Engineer: The target is a carboxymuconolactone decarboxylase family protein from Flavobacteriaceae.

Target sequence: MKLKTIRLIITLFIAANLSVFAQTESEELSPEEYSIARISAATAKGDLETLEDALHEGLDNGLSINKIKEELVHLYAYCGFPRSLMAINTLTEVLEDRKDRGIKDETGEKPTDLKNGDKYEIGKEVLAELSGVENRPKAAYAKTVPIIEVFLKEHLFADIFKRGVLSFKEREIATVAALLTMGDLAPMAKGHMNISMRLGVSQSHYSLCNPD

Starting nanobody, numbered sequentially along the chain: EVQLVESGGGLVEAGGSLRLSCVASGLILDLYLMAWFRQVPGQEREFVSHIIVSNGKTYYADSVKGRFTISRDNAKNAMYLQMNELKPDDTAVYYCAARRRLLGFLSSRGIRFFWGQGTQVTVSS

The two are predicted to dock like this:
């Protein structure tokens, strides 16, 4: 077999593999997942008009009322109670508007109570599942202010994350969208993007995001 | 006291046009969602159209989409419904309605419409 023939075969093989890679990289967020991200970004920004539109879109795309409620509960841990409470009031108006128009939205699954057990250990298990790291060293902030690390484990990763309704993937999509919108949180945003990719968000989704 | 006064109803032949007006007092229009509903005797009130006054965004029931246009005039504190290509099935009492937009603000009052007295629209065949 001549050297030119071998090079031609290798070139055709590379081109065929690039086509397969292009197909693999074309995976996108589902319509529901996109709506979760959009709702989170508008909530974090405090852009209530955009949030109103995103809530209607999310309901039209098949998000249940209880998934949206759970997302807004989740987001207070990242955006603070003021952003979350204003978003919940906006949801109230959206639901009344849709009811007035005769639209019937899916209620969805109810959240579950946190099971009995050690909340701190439950939160550690959740964080290990999210990050894929069992022996996580304490962060500098946890050495300086130990109680904040207890609140993260017992409340965020246990009380909130174990409520169900939203999958861990859906929660991390919301978290990433919120952190990117608030800005100046690059180390945390990168960490949560890595978690979301472990949970099935494609890397190509993030390479399309505007860094502004 | 909030008051909504409709006008512009009447009798019109099929294919004709009417323009309904709703003049509001006791409210600042920009703070409201303004709506038209209609009712045929013995039936429930039916959503027709609304406008979010602050941003001009509008919504229409499928039955009137493309034929009816809602608008506002903040200077006159008024809302309008332009009804074109009227059909006998559009015959009803038309009600102006207003509700406060909460849009992130906490309120113990909840979300309720204020209602006008209604104006009759009759479309003859």
């Amino acid at each position: 077999m001549k050297l030119k023939t071998i090079r031609l075969i290798i070139t055709l093989f590379i081109a065929a593999n690039l086509s397969v890679f292009a197909q693999t990289e074309s995976e996108e967020l589902s319509p529901e997942e996109y709506s979760i991200a959009r709702i989170s970004a508008a909530t974090a920004k405090g852009d209530l008009e955009t949030l109103e539109d995103a809530l209607h879109e999310g309901l039209d795309n098949g998000l249940s009322i209880n998934k949206i409620k759970e997302e807004l509960v989740h987001l207070y841990a990242y955006c603070g109670f003021p952003r979350s409470l204003m978003a919940i009031n906006t949801l109230t108006e959206v639901l009344e508007d849709r009811k007035d128009r005769g639209i019937k939205d899916e209620t969805g699954e109810k959240p579950t109570d946190l099971k009995n057990g050690d909340k701190y250990e439950i939160g550690k298990e959740v964080l290990a599942e999210l990050s894929g790291v069992e022996n996580r060293p304490k962060a500098a902030y946890a050495k300086t202010v130990p109680i904040i690390e207890v609140f993260l484990k017992e409340h965020l990763f246990a009380d909130i994350f174990k409520r169900g309704v939203l999958s861990f993937k859906e929660r991390e999509i919301a978290t990433v969208a919120a952190l990117l919108t608030m800005g100046d949180l690059a180390p945390m945003a990168k960490g949560h993007m890595n978690i979301s990719m472990r949970l099935g968000v494609s890397q190509s989704h993030y390479s399309l995001c505007n860094p502004d | 006291e909030v008051q909504l006064v409709e006008s512009g109803g009447g009798l019109v032949e099929a294919g004709g046009s009417l323009r309904l007006s709703c003049v509001a007092s006791g409210l600042i229009l920009d703070l409201y969602l303004m709506a038209w509903f209609r009712q045929v005797p013995g039936q429930e009130r039916e959503f027709v159209s609304h406008i979010i006054v602050s941003n001009g965004k509008t919504y229409y029931a499928d039955s009137v989409k493309g034929r009816f246009t809602i608008s506002r005039d903040n200077a006159k504190n008024a809302m309008y419904l332009q009804m074109n290509e009227l059909k006998p099935d559009d015959t009803a009492v038309y009600y102006c309605a207003a509700r406060r937009r909460l849009l992130g603000f906490l309120s113990s009052r909840g979300i309720r419409f204020f209602w006008g007295q209604g104006t009759q629209v009759t479309v003859s065949s």

Analyst: Every structure and binding outcome here is a computed prediction, and none is an experimental measurement.

Engineer: What's the likely effect of L33I on the binder?

Analyst: Likely a loss in binding, so the starting design stays the parent. Leu33, in CDR1, has no steady contact, and isoleucine only grazes target Glu93. Binder Phe37 gains packing against target Asp100, so the contacts don't explain the loss.

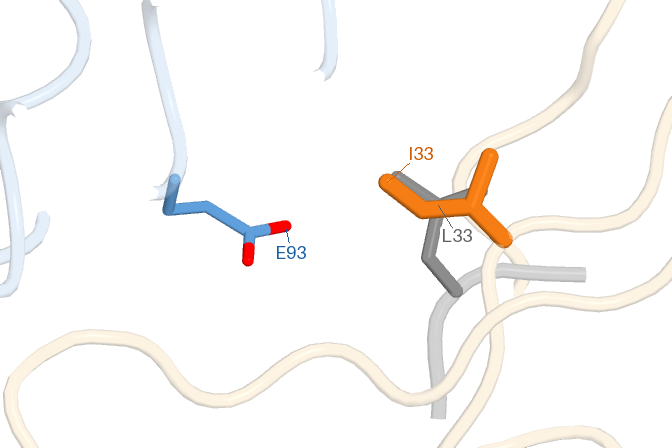
L33I beside target Glu93, with the old side chain gray, the new one orange and the target's residues blue. Only one of the repeated predictions is pictured each time, with dashes for its possible hydrogen bonds; some don't hold up in repeat predictions, and the text doesn't count them.

Engineer: What consequence does I111D have for binding?

Analyst: Essentially none is predicted, and the parent stays. Ile111, in CDR3, rests against target Glu93 and Glu96, whereas aspartate makes no lasting contact. An acid is an unlikely partner for those glutamates, but the isoleucine's packing seems dispensable here.

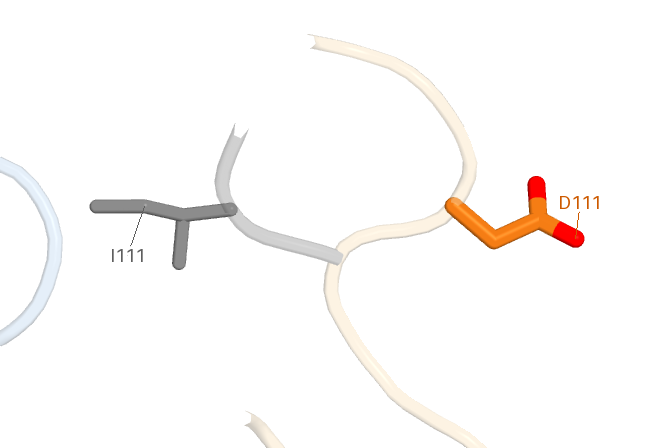
I111D, with the old binder laid onto the new pose and no target residue close enough to draw.

Engineer: Would I52H+R101H+I111S bind better or worse than the parent?

Analyst: Far worse, by prediction, with no reliable pose. In the parent, CDR2's Ile52 brushes target Glu52, CDR3's Arg101 forms salt bridges with target Glu52 and Glu93, and Ile111 lies against target Glu93 and Glu96. A shorter, mostly neutral histidine would struggle to keep the arginine's bridges, though any of these changes could contribute.

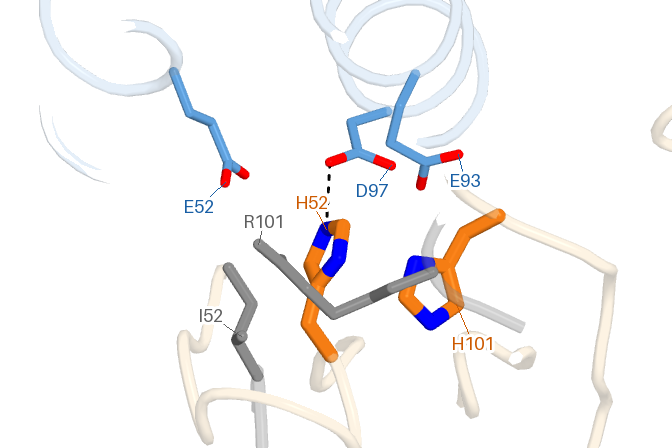
I52H and R101H near target Glu52, Glu93 and Asp97.

Engineer: What's L102Q+I111Y likely to do?

Analyst: A gain in binding is predicted, and this becomes the parent. In CDR3, Gln102 keeps leucine's backbone hydrogen bond to target Glu93. Tyr111 covers target Glu93 and Glu96 as isoleucine does and also reaches Thr92, while binder His50 gains packing against target Arg101. The broad ring may suit this helical surface, but the round doesn't separate the two changes.

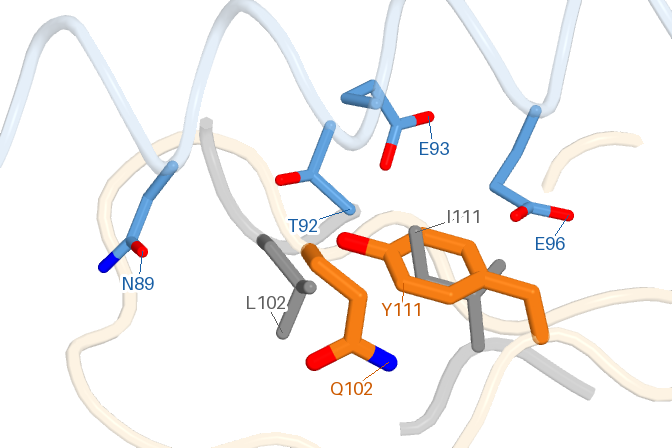
I111Y and L102Q with target Asn89, Thr92, Glu93 and Glu96.

Engineer: How does N55S+K57R+Y111P affect binding?

Analyst: Modelled binding becomes far weaker, and the variant can't be placed with confidence. In the parent's CDR2, Asn55 skims target Glu49 and Lys57 pairs with target Asp53. Arginine keeps that positive charge, but proline removes the ring lying across target Thr92, Glu93 and Glu96 and restricts the CDR3 backbone. That makes it a suspect, though an unproven one.

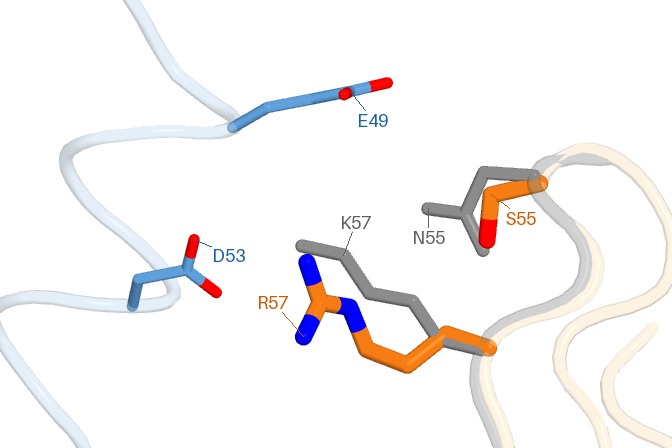
K57R and N55S near target Glu49 and Asp53, with the variant laid onto the earlier design's pose.

Engineer: Would R99N bind better or worse than the parent?

Analyst: Far worse in the prediction, and no trustworthy pose emerges. Arg99, in CDR3, forms salt bridges with target Glu93 and Asp100. Asparagine lacks both the charge and the reach, which probably explains why this change alone costs so much.

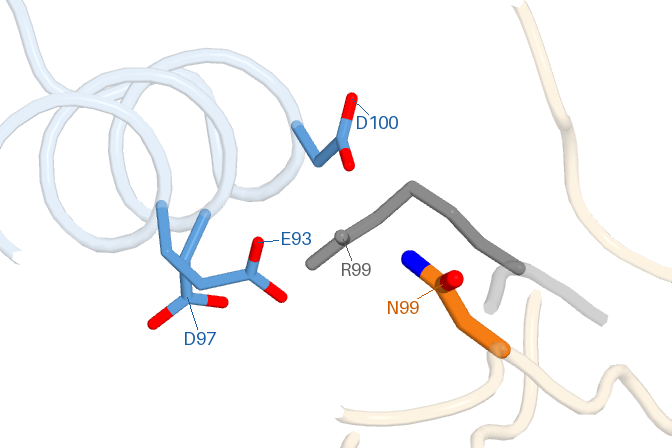
R99N with target Glu93, Asp97 and Asp100.

Engineer: What's the likely effect of G104I+Y111H+F113W?

Analyst: Likely a loss in binding, so these CDR3 changes are dropped. Gly104 lightly touches target Leu48 and Met86, while isoleucine finds no steady partner. His111 packs against and hydrogen-bonds to target Glu96 but covers less than tyrosine, and Trp113 rests on target Asp100 as phenylalanine does. Despite new contacts elsewhere, binder Leu103 leaves target Leu48 and binder Phe105 loses its backbone hydrogen bond to target Asn89, suggesting a disturbed loop.

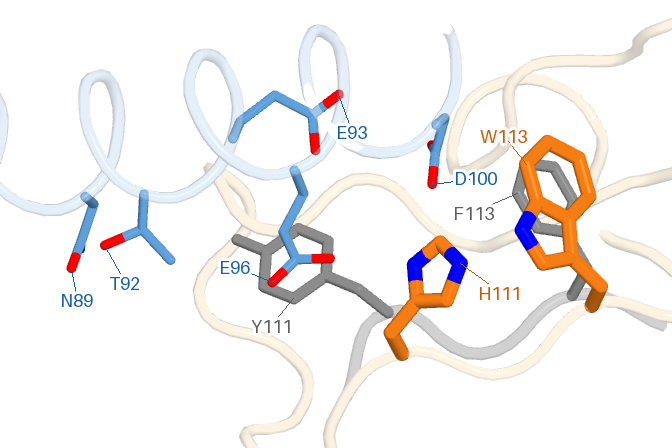
Y111H and F113W with target Asn89, Thr92, Glu93, Glu96 and Asp100.

Engineer: What consequence does S107T have?

Analyst: Predicted binding is about the same, so the parent stays. Neither serine nor threonine at this CDR3 position holds a contact with the target, so the extra methyl group presumably matters little.

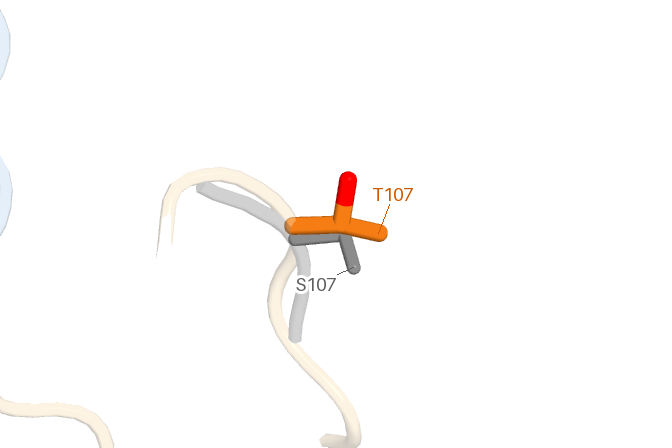
S107T, with no target residue near enough to draw.

Engineer: Would R99L+F105R+Y111D do better or worse than the parent?

Analyst: It is expected to bind far worse, and its pose is uncertain. Leucine cannot replace Arg99's salt bridges to target Glu93 and Asp100, and aspartate removes Tyr111's ring. The parent's Phe105 bonds to target Asn89 through the backbone, so arginine's effect there is unclear. Given R99N, losing Arg99 could be enough.

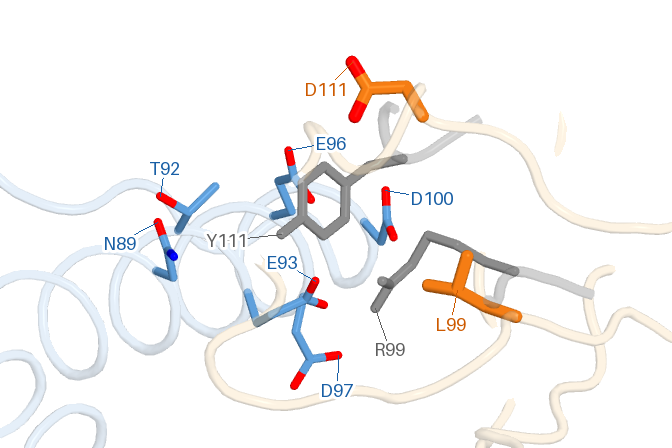
Y111D and R99L with target Asn89, Thr92, Glu93, Glu96, Asp97 and Asp100.

Engineer: What's F113H likely to do?

Analyst: Likely a gain in binding, and it is carried forward. Phe113 only leans against target Asp100, whereas histidine hydrogen-bonds to it. A compact polar ring seems a better partner for a carboxylate, even though binder His50 loses its packing against target Arg101.

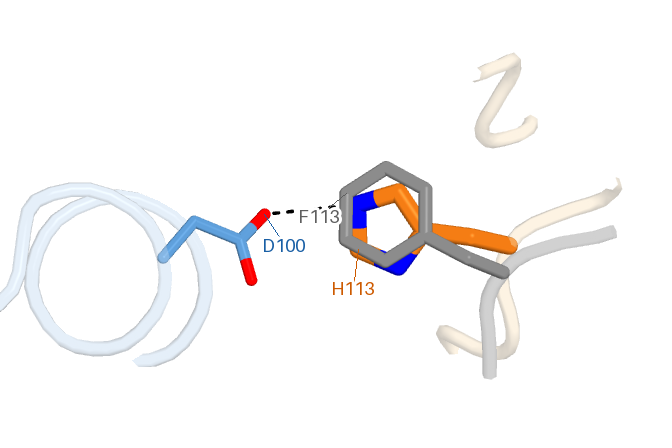
F113H beside target Asp100.

Engineer: How does I52K+L103R affect binding?

Analyst: Computed binding becomes weaker, so the parent stays. Lys52 turns isoleucine's glancing contact with target Glu52 into salt bridges with Glu49 and Glu52. In CDR3, Arg103 also bridges to target Glu49, but gives up leucine's packing against target Leu48, Glu49 and Thr90. Binder Arg99 gains a bridge to target Asp97, while binder Leu106 comes off target Met86. The new charge pairs may not repay the lost packing.

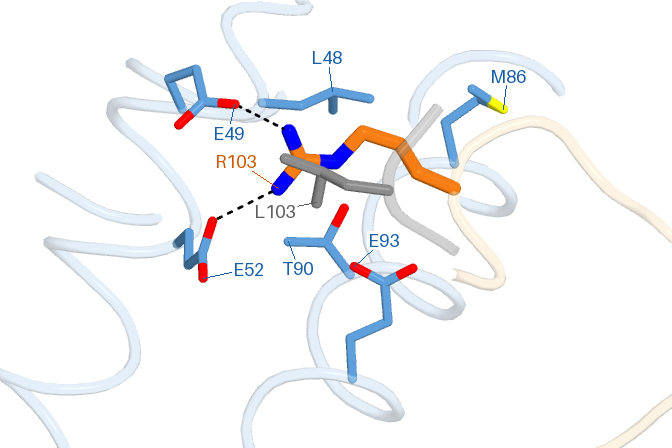
L103R with target Leu48, Glu49, Glu52, Met86, Thr90 and Glu93.

Engineer: Would L33I+I52K+L103R bind better or worse than the parent?

Analyst: Better, by prediction, and all three changes enter the parent. Ile33 packs against target Glu93, where leucine has no steady contact. Lys52 now bridges to target Glu52, Glu93 and Asp97, while Arg103 merely grazes target Leu48 and Asn89. Binder His50, Asn55 and Lys57 gain contacts in CDR2. In CDR3, Arg99 and Gln102 lose their bonds to target Glu93, and Arg101 loses its bridge to target Glu52.

Only L33I separates this from the previous round, yet alone it hurts the starting design. Its value depends on context, perhaps because it helps seat Lys52 among the target's acids.

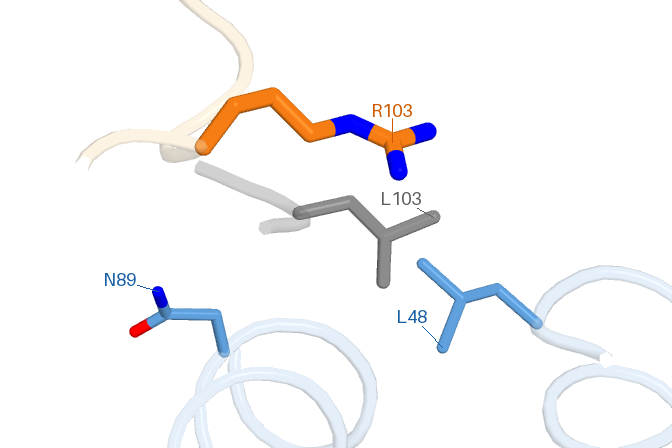
L103R near target Leu48 and Asn89, with the old binder laid onto the new pose.

Engineer: What's the likely effect of I33Y+R99K+R103L?

Analyst: Likely a large loss in binding, with no dependable pose. The parent's Arg99 lies against target Glu96 and bridges to Asp97 and Asp100. Lysine keeps its charge but lacks its broad hydrogen-bonding head. Tyrosine may crowd Ile33's place against target Glu93, and Leu103 replaces an arginine that makes little contact. The blame can't be assigned to one change.

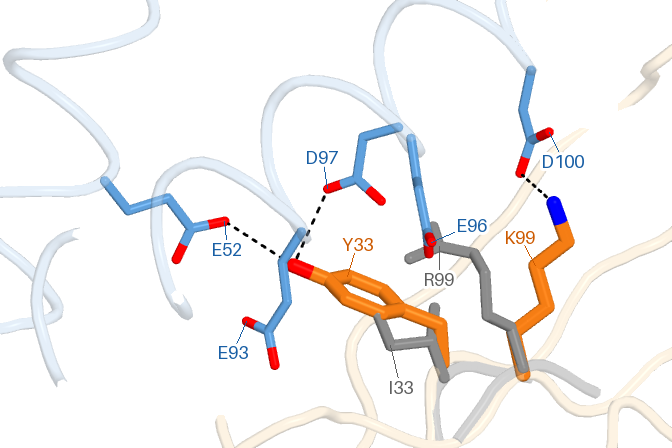
R99K and I33Y with target Glu52, Glu93, Glu96, Asp97 and Asp100.

Engineer: What consequence does S107T have in this parent?

Analyst: None to speak of in predicted binding, and it isn't kept. Neither side chain steadily engages the target. Binder Gln102 regains its backbone hydrogen bond to target Glu93, without evident benefit.

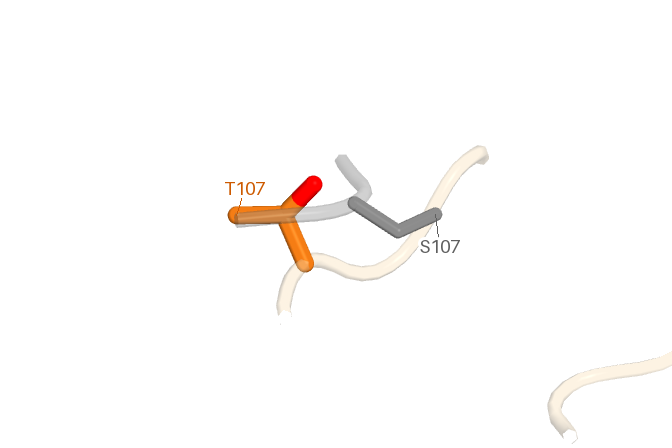
S107T, with no target residue within drawing distance.

Engineer: Would I33K+Y111P bind better or worse than the parent?

Analyst: Far worse, as modelled. Lys33 trades packing against target Glu93 for salt bridges with Glu52 and Asp97, while binder Lys52 loses its bridges to target Glu93 and Asp97, so the lysines may compete. Pro111 gives up tyrosine's contact with target Thr92 and Glu96. Either change could be responsible, and contacts gained elsewhere don't compensate.

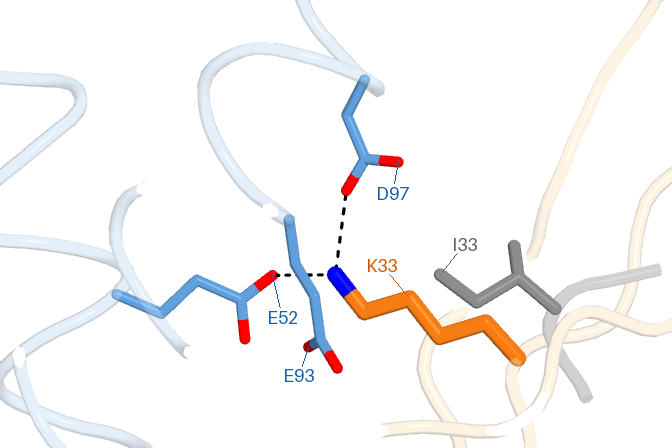
I33K with target Glu52, Glu93 and Asp97.

Engineer: What's R99G likely to do?

Analyst: A large loss in binding is predicted. Glycine keeps none of Arg99's contacts with target Glu96, Asp97 and Asp100, and the pose shifts. Binder Tyr111 picks up target Glu93, but binder Ile33 and Lys52 lose it, and binder His50 leaves target Asp97. The arginine appears to hold the surrounding interface in place.

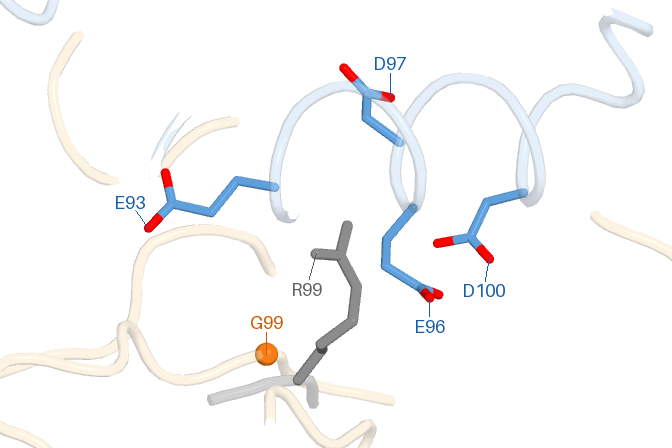
R99G with target Glu93, Glu96, Asp97 and Asp100.

Engineer: How does R99N+R103S+G104K affect binding?

Analyst: Predicted binding becomes far weaker, with no convincing placement, so the parent stays. Its Arg103 and Gly104 only brush the target around Asn89, whereas Arg99 bridges to target Asp97 and Asp100. Losing Arg99 is the likeliest cause, although replacing a flexible glycine could also strain the loop.

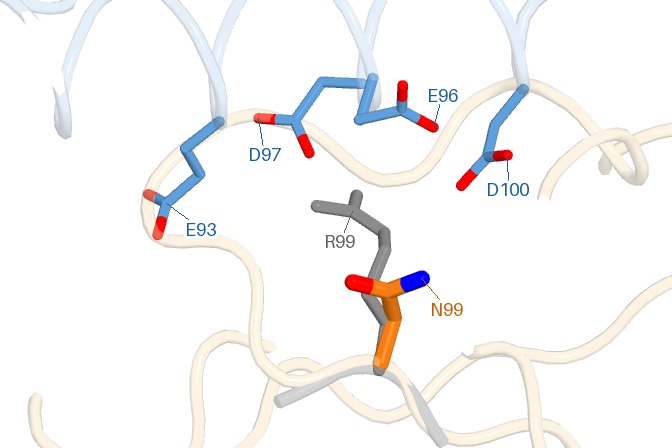
R99N near target Glu93, Glu96, Asp97 and Asp100, with the variant laid onto the earlier design's pose.

Engineer: Which design comes out best overall?

Analyst: The one carrying L33I+I52K+L102Q+L103R+I111Y+F113H. It is predicted to bind far better than the start, and its interface is modelled with confidence.

Final sequence: EVQLVESGGGLVEAGGSLRLSCVASGLILDLYIMAWFRQVPGQEREFVSHIKVSNGKTYYADSVKGRFTISRDNAKNAMYLQMNELKPDDTAVYYCAARRRQRGFLSSRGYRHFWGQGTQVTVSS

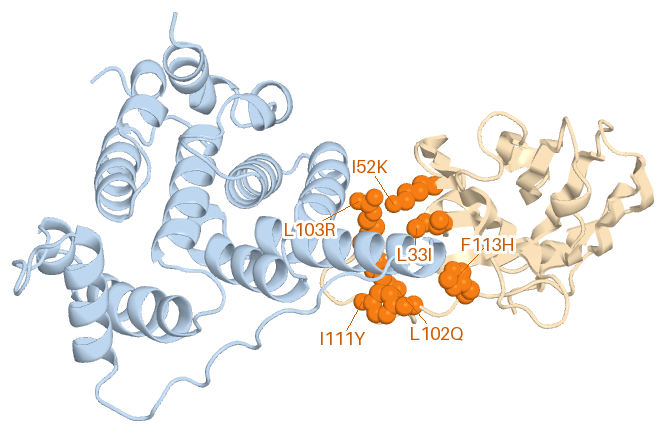
The whole final complex, with the target pale blue, the binder pale orange and the side chains that differ from the start as orange spheres.

Engineer: What does this target want from a binder?

Analyst: The predictions favor long, positively charged side chains placed against its acidic helices. Binder Arg99 is the clearest case, bridging target Asp97 and Asp100. Binder Lys52 pairs with target Glu52, Glu93 and Asp97, binder Lys57 with target Glu52 and Asp53, and binder Arg101 with target Glu93.

Around those charges, they favor a small hydrogen-bonding ring, His113, facing target Asp100, and a broad ring, Tyr111, over target Thr92 and Glu96, though the tyrosine's gain comes together with Gln102. Compact, nonpolar Ile33 against target Glu93 is favored in company with binder Lys52 and Arg103. The framework's Phe37 and Phe47, with CDR2's Tyr59, supply aromatic packing around target Asp100 and Arg101.

The predictions argue most strongly against replacing Arg99. Variants with proline at binder position 111 or a bulky residue in place of Gly104 also fare poorly, though always alongside other changes. Extra positive charge isn't favored for its own sake, as new salt bridges can come at the cost of packing or of existing charge pairs.